The site on this target, the large ribosomal subunit protein uL11 from a Candidatus Aenigmatarchaeota archaeon, poses a mixed chemical problem. Its largely helical surface sets methionine and leucine side chains among serine and threonine hydroxyls and numerous lysines, so a binder has to cover nonpolar atoms without stranding polar ones. All structures and outcomes here were computed, and none was tested by experiment.

Target sequence: MEKINLIVDAGKANLEQLSTKINSLGFNVNEIQKEINEKTKEFSGLKVNVTLILDKENKKYEIKVKAPSVADLVKKELGVELLKISEEDKQKGKTVIGNLSMKQVEKIAKIKAEELGEKDLKKVLKMVISSISTLQGVLIEGKRPKEILKDLKE

The starting design, an 82-residue minibinder: MSEKKKKLIDKIMDILLEAEDRKELVEELEKLIKESIKKDGYSIKEIIEAFKLFDLKPTIEPFNINIGNDEIYEFKIYLENQ

Co-folded model of the target and the binder:
Amino acid sequence: MEKINLIVDAGKANLEQLSTKINSLGFNVNEIQKEINEKTKEFSGLKVNVTLILDKENKKYEIKVKAPSVADLVKKELGVELLKISEEDKQKGKTVIGNLSMKQVEKIAKIKAEELGEKDLKKVLKMVISSISTLQGVLIEGKRPKEILKDLKE
Amino acid sequence: MSEKKKKLIDKIMDILLEAEDRKELVEELEKLIKESIKKDGYSIKEIIEAFKLFDLKPTIEPFNINIGNDEIYEFKIYLENQ
Repeated sequence: MEKINLIVDAGKANLEQLSTKINSLGFNVNEIQKEINEKTKEFSGLKVNVTLILDKENKKYEIKVKAPSVADLVKKELGVELLKISEEDKQKGKTVIGNLSMKQVEKIAKIKAEELGEKDLKKVLKMVISSISTLQGVLIEGKRPKEILKDLKE
Repeated sequence: MSEKKKKLIDKIMDILLEAEDRKELVEELEKLIKESIKKDGYSIKEIIEAFKLFDLKPTIEPFNINIGNDEIYEFKIYLENQ
């Protein structure tokens, strides 16, 4: 059983450099590439971790996609490349990188809930907001993430 | 998710909510890691998995053993944008 860890551009995976290895194990590299691209297309614009498991003896393969981090999903939702305020911007008084709507936070929570297999979406929502609270300069509905967490009581 | 893992997740969330600044956050998370190993019997893998759910990336290094009975790991927490 062969295990290959990949970082791909979501929806645009190119397995050409692995084609000889994958084909020599008895697998169709184009078929696998197409399936990776289908499984990752919702994360377009991000790099995602993919694990390809090739079982030559049983002639089967498995593709495991790890969802992007909360930080990466936040970057995508805000349209920024870095979650950092430059020293120049700080001297101009910038304290906020961006603001997420509750809908955007819920979208991120659904992605993480599917990855975790967790049915309690309210708990996953709290987990996502907690993770966002570690990102300086990111607001939710104009409030600090901790304020949103306190409002989610019960 | 297992009840053991849920308990660790709850403790992480409490620290994230209650810490007043990033220094306190890091100190409390590092304390939680040490206690989870020594008192609650979590494996290092379980701790890393739980912390990664919050984008917390603990660096775990073998402690050079100059103290008695147990292998001890040094833990460092690196927060995303700092």

Mutations always refer to the binder, and each variant was built on the running best and compared with it.

## Variant 1: D10E

D10E lengthened an acidic side chain in the binder's first helix that formed a salt bridge with target K123. The calculation disfavored the variant. E10 kept the charge but found no steady partner, suggesting that the bridge depended on aspartate's shorter reach.

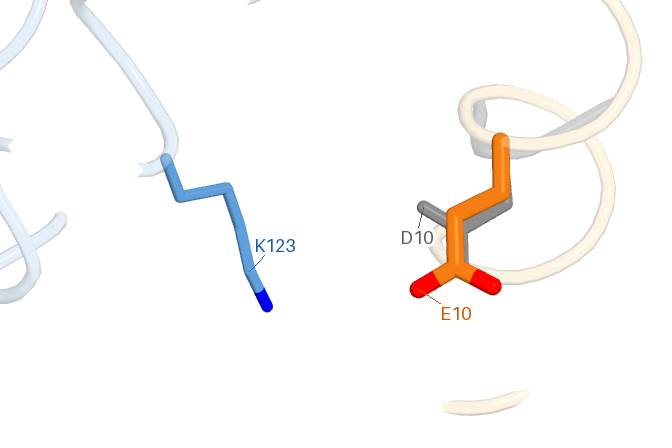
D10E beside target K123, with the old side chain in gray, the new one in orange and target residues in blue. Only one of the repeated predictions is pictured each time, with dashes for its possible hydrogen bonds; some don't hold up in repeat predictions, and the text doesn't count them.

## Variant 2: M1N

M1N replaced the binder's N-terminal methionine, which only grazed target E118, with a small amide. This was a poorer predicted binder. It could not be placed on the target with confidence, and so faint an original contact did little to explain why.

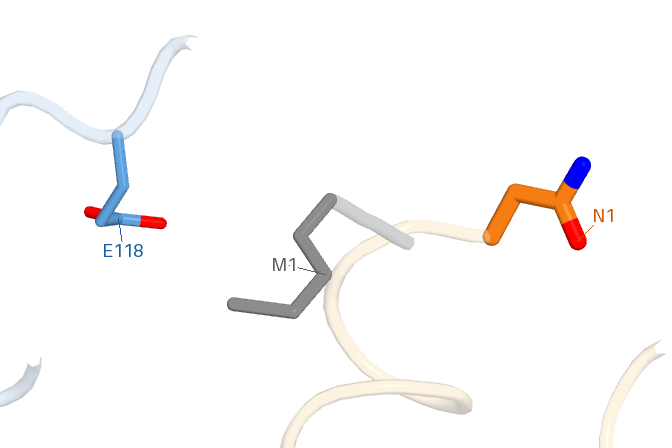
M1N near target E118, with the variant superimposed on the earlier design's pose.

## Variant 3: L56F

L56F put an aromatic ring in the loop after the binder's third helix, where leucine had brushed target T134. The variant was predicted to bind far worse. No reliable pose emerged; the ring may have been too bulky for this loop to lie against the target.

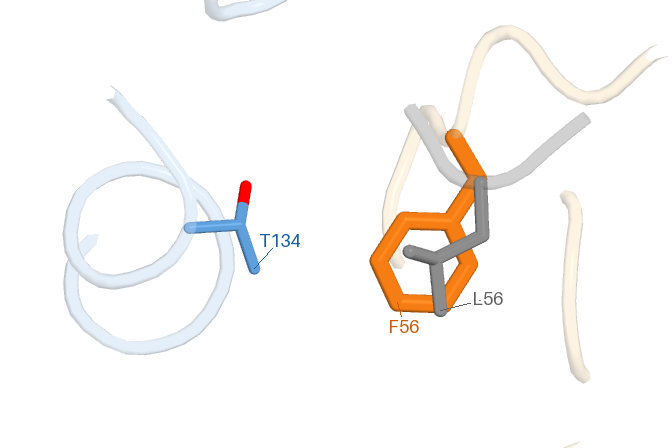
L56F shown with target T134.

## Variant 4: K52E

K52E reversed a charge in the third helix, at a position with no lasting target contact. The calculation favored it, and it became the running best. E52 lay just within reach of target K66. Replacing a positive charge with a negative one near that lysine plausibly improved the electrostatics, although the contact itself was marginal.

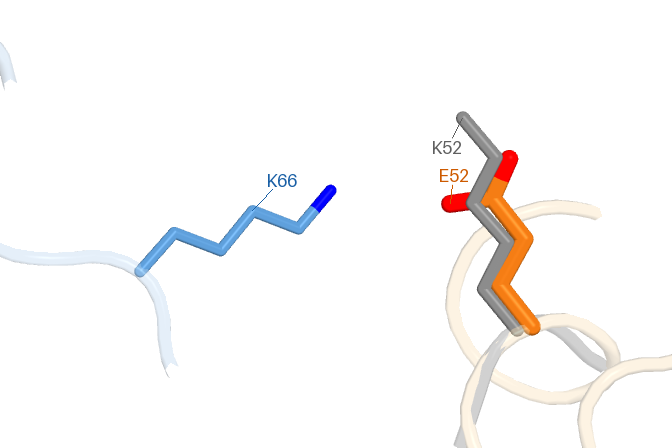
K52E shown with target K66.

## Variant 5: F54H

F54H altered a third-helix residue that rested against target M127, S130 and S131 and hydrogen-bonded to S131 through its backbone. The mutation was expected to hurt badly. The model gave no trustworthy pose, perhaps because histidine's smaller, more polar ring covered this patch less well than a phenyl ring.

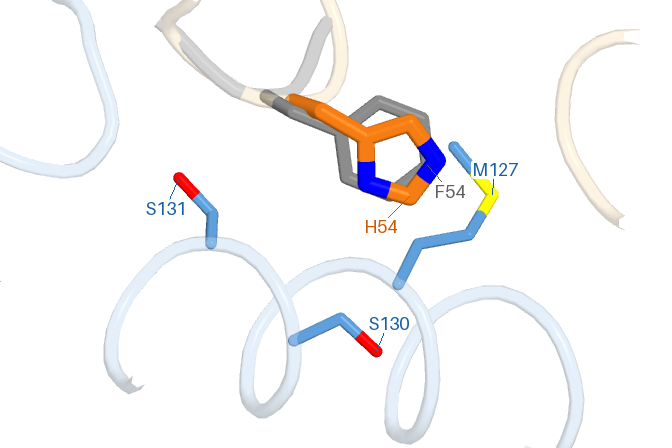
F54H with target M127, S130 and S131, the variant overlaid on the earlier design's pose.

## Variant 6: K6Q

K6Q neutralized a first-helix lysine that formed a salt bridge with target E118. Predicted binding was worse. Q6 instead lay against target K123 and hydrogen-bonded to it, while binder D10 lost its bridge to that lysine and binder L17 lost contact with target L149. The neutral hydrogen bond was apparently poor compensation for the charge pairs.

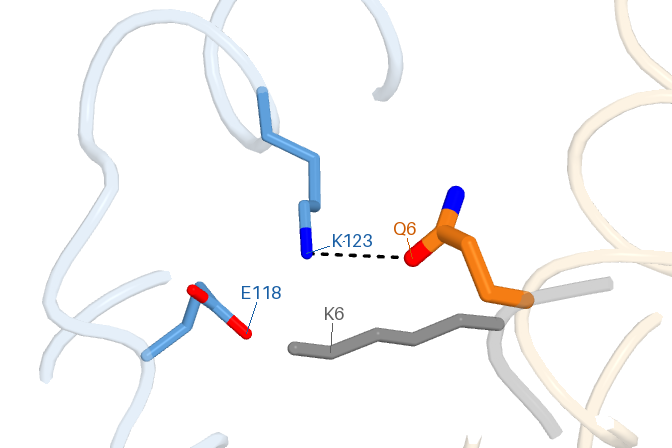
K6Q shown with target E118 and K123.

## Variant 7: L53V

L53V shortened a third-helix side chain that packed against target M127. The calculation strongly disfavored this variant. Its placement was uncertain, but valine probably fell short of the methionine, and its branching close to the backbone also suits a helix less well.

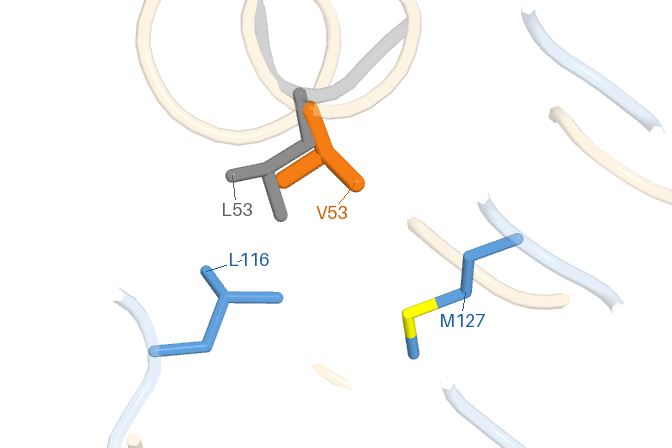
L53V shown with target L116 and M127.

## Variant 8: M1N

M1N was tried again, now alongside E52, with methionine still only skimming target E118. The variant was predicted to bind worse. N1 held no steady contact and the binder shifted. Binder E52 gained a salt bridge to target K66, and L16 and D55 gained packing, but the D10 bridge went, as did the contacts of M13 with target M127 and F54 with target S131. Methionine may have helped settle the pose, though how was unclear.

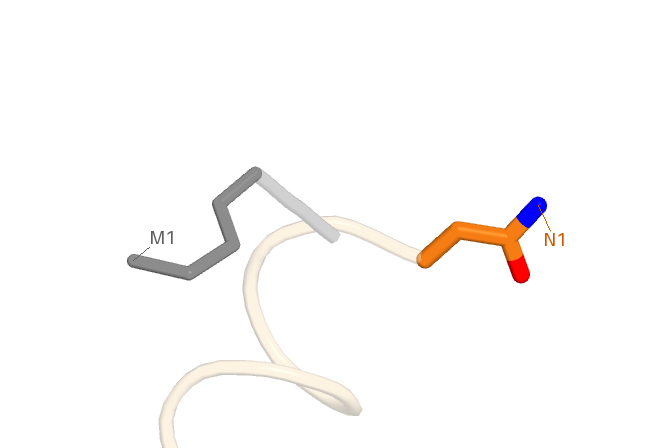
M1N with the old binder laid onto the new pose, and no target residue near enough to draw.

## Variant 9: M13N

M13N changed a first-helix methionine that lay across target K126 and M127. The result was a much poorer predicted binder. No confident arrangement was found. A short, polar amide presumably could not replace a flexible nonpolar chain against the target's methionine and the hydrocarbon stem of its lysine.

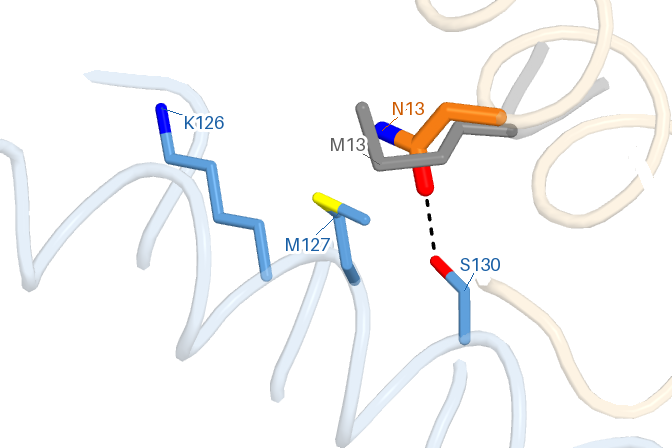
M13N shown with target K126, M127 and S130.

## Variant 10: L16R

L16R introduced a long, charged side chain where leucine, in the first helix, packed on target S130 and made a backbone hydrogen bond to target K146. Predicted binding was far worse. R16 hydrogen-bonded to target S131 in a shifted pose. Binder I9 left target M127, D14 replaced D10 as the partner of target K123, and D10 ended up near the like-charged target E118. Arginine seemed too large to fit without displacing the helix.

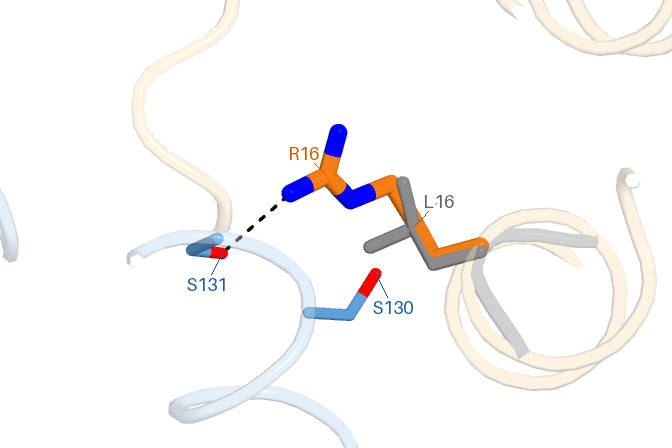
L16R with target S130 and S131, the old binder overlaid on the new pose.

## Variant 11: I9G

I9G removed a first-helix side chain that packed against target M127. This was expected to hurt considerably. G9 had no steady contact, the D10 bridge broke, and binder K6 sat close to the like-charged target K123. Binder F54 and D55 also lost contacts with target S131. Both the missing nonpolar bulk and glycine's tendency to loosen helices could have contributed.

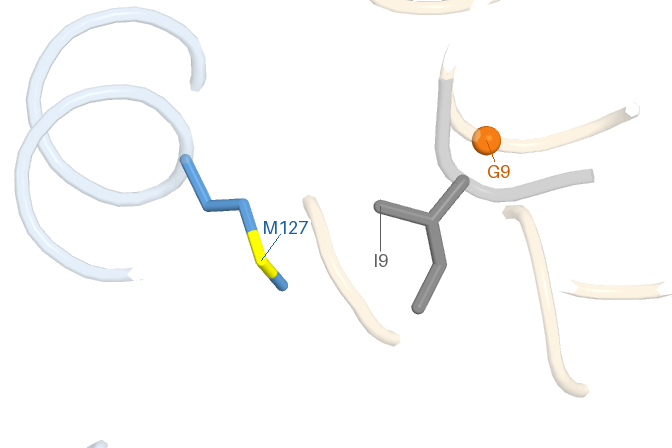
I9G shown with target M127.

## Variant 12: L17F

L17F enlarged a first-helix residue that leaned on target L149 and K150. The variant was a better predicted binder and became the running best. F17 packed on L149 and made a backbone hydrogen bond to target K146, as leucine had in the starting design. The contacts alone did not explain the gain, but a broader nonpolar face may have covered L149 more fully.

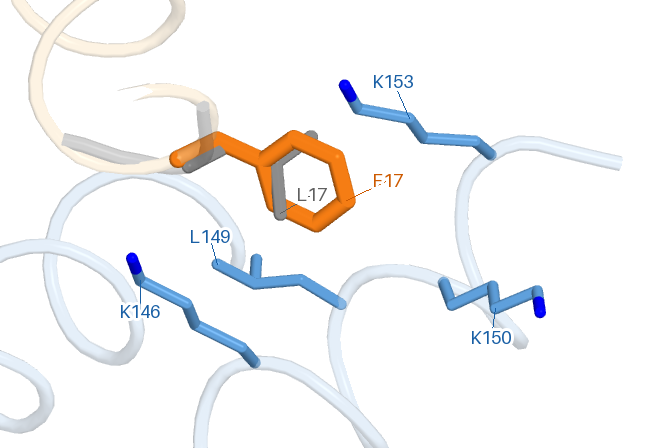
L17F shown with target K146, L149, K150 and K153.

## Variant 13: F17Q

F17Q swapped that ring, with its packing on target L149 and backbone bond to K146, for a polar side chain. The calculation disfavored it by a wide margin. Q17 gave up both interactions to touch and hydrogen-bond to target K153, and binder M1 lost contact with target E118. Taken with leucine and phenylalanine, this suggested that the position needed nonpolar surface facing L149.

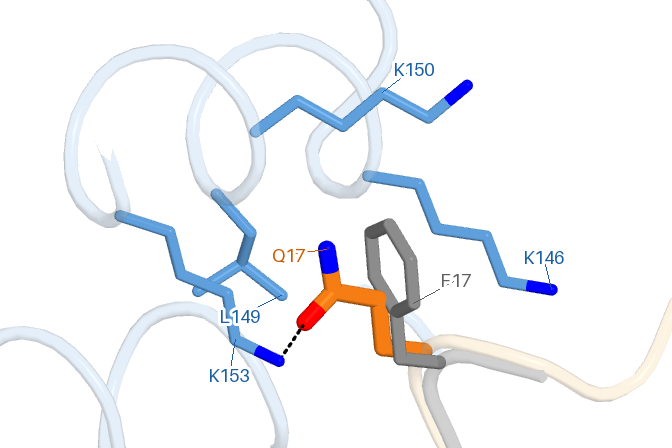
F17Q shown with target K146, L149, K150 and K153.

## Variant 14: D55N

D55N removed the charge from a loop residue that touched target A71 and hydrogen-bonded to its backbone and to target S131. It was predicted to bind better and was carried forward. N55 kept those interactions, added hydrogen bonds to target T134 and the S131 backbone, and packed on target L135. Binder F54 moved its backbone hydrogen bond from S131 to T134, L53 formed one with S131, and M1 reached target L116. An amide both donates and accepts hydrogen bonds, which likely suited this uncharged pocket better than a carboxylate.

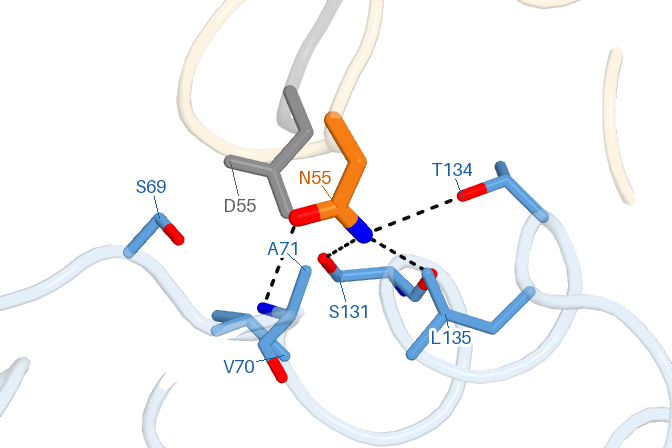
D55N shown with target S69, V70, A71, S131, T134 and L135.

## Variant 15: L16F

L16F placed a ring where leucine now contacted target S130 and T134 and made its backbone bond to K146. The mutation was expected to hurt greatly. F16 still packed on S130 and T134, but the backbone bonds from binder positions 16 and 17 to K146 were lost, as was an N55 bond to S131. A new bond from binder N81 to the T134 backbone did not make up for them. As with arginine, excess size was the likely problem.

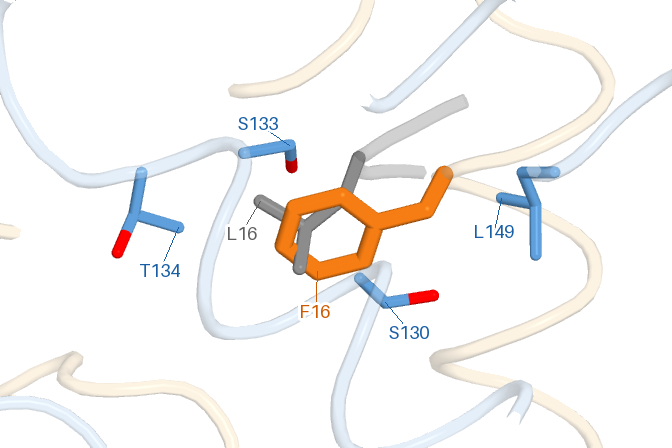
L16F shown with target S130, S133, T134 and L149.

## Variant 16: N64K

N64K added a positive charge in the binder's first strand, at a position without steady target contact. Predicted binding was essentially unchanged, and the running best stood. K64 likewise stayed clear of the target, which probably explained the indifference.

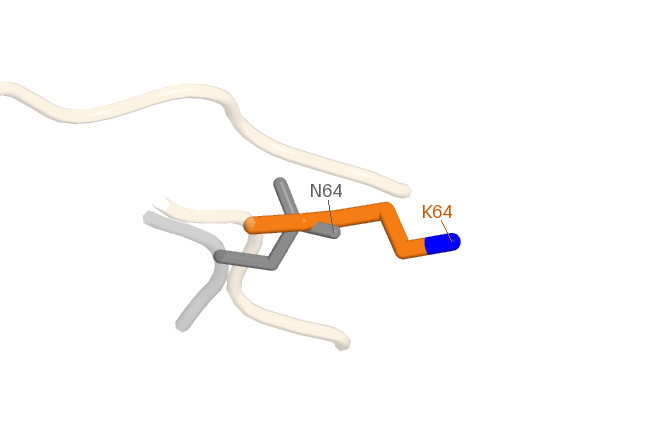
N64K, with no target residue close enough to be shown.

## What the predictions favored

The best design overall carried L17F/K52E/D55N. It had a confidently modelled interface and was a far better predicted binder than the start.

Final sequence: MSEKKKKLIDKIMDILFEAEDRKELVEELEKLIKESIKKDGYSIKEIIEAFELFNLKPTIEPFNINIGNDEIYEFKIYLENQ

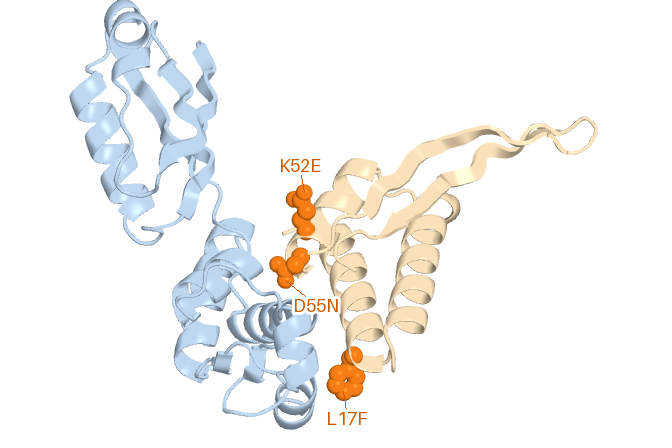
The whole final complex, with the target in pale blue, the binder in pale orange and the side chains that differ from the start as orange spheres.

The predictions favored a nonpolar center around target M127, supplied by binder I9, M13, L53 and F54. Every smaller or more polar replacement tried there was heavily disfavored. Along the first helix, they preferred leucine at 16 against target S130 and T134, phenylalanine at 17 against target L149, and intact backbone hydrogen bonds to target K146.

Among the polar positions, they favored a neutral amide at 55 between target A71, S131 and T134, lysine at 6 for target E118, aspartate at 10 for target K123, and glutamate over lysine at 52. Methionine was preferred to asparagine at the N-terminus. The changes to avoid, by these calculations, were extra bulk at 16 or 56, disruption of the K6 and D10 salt bridges, and giving up nonpolar packing for an isolated hydrogen bond.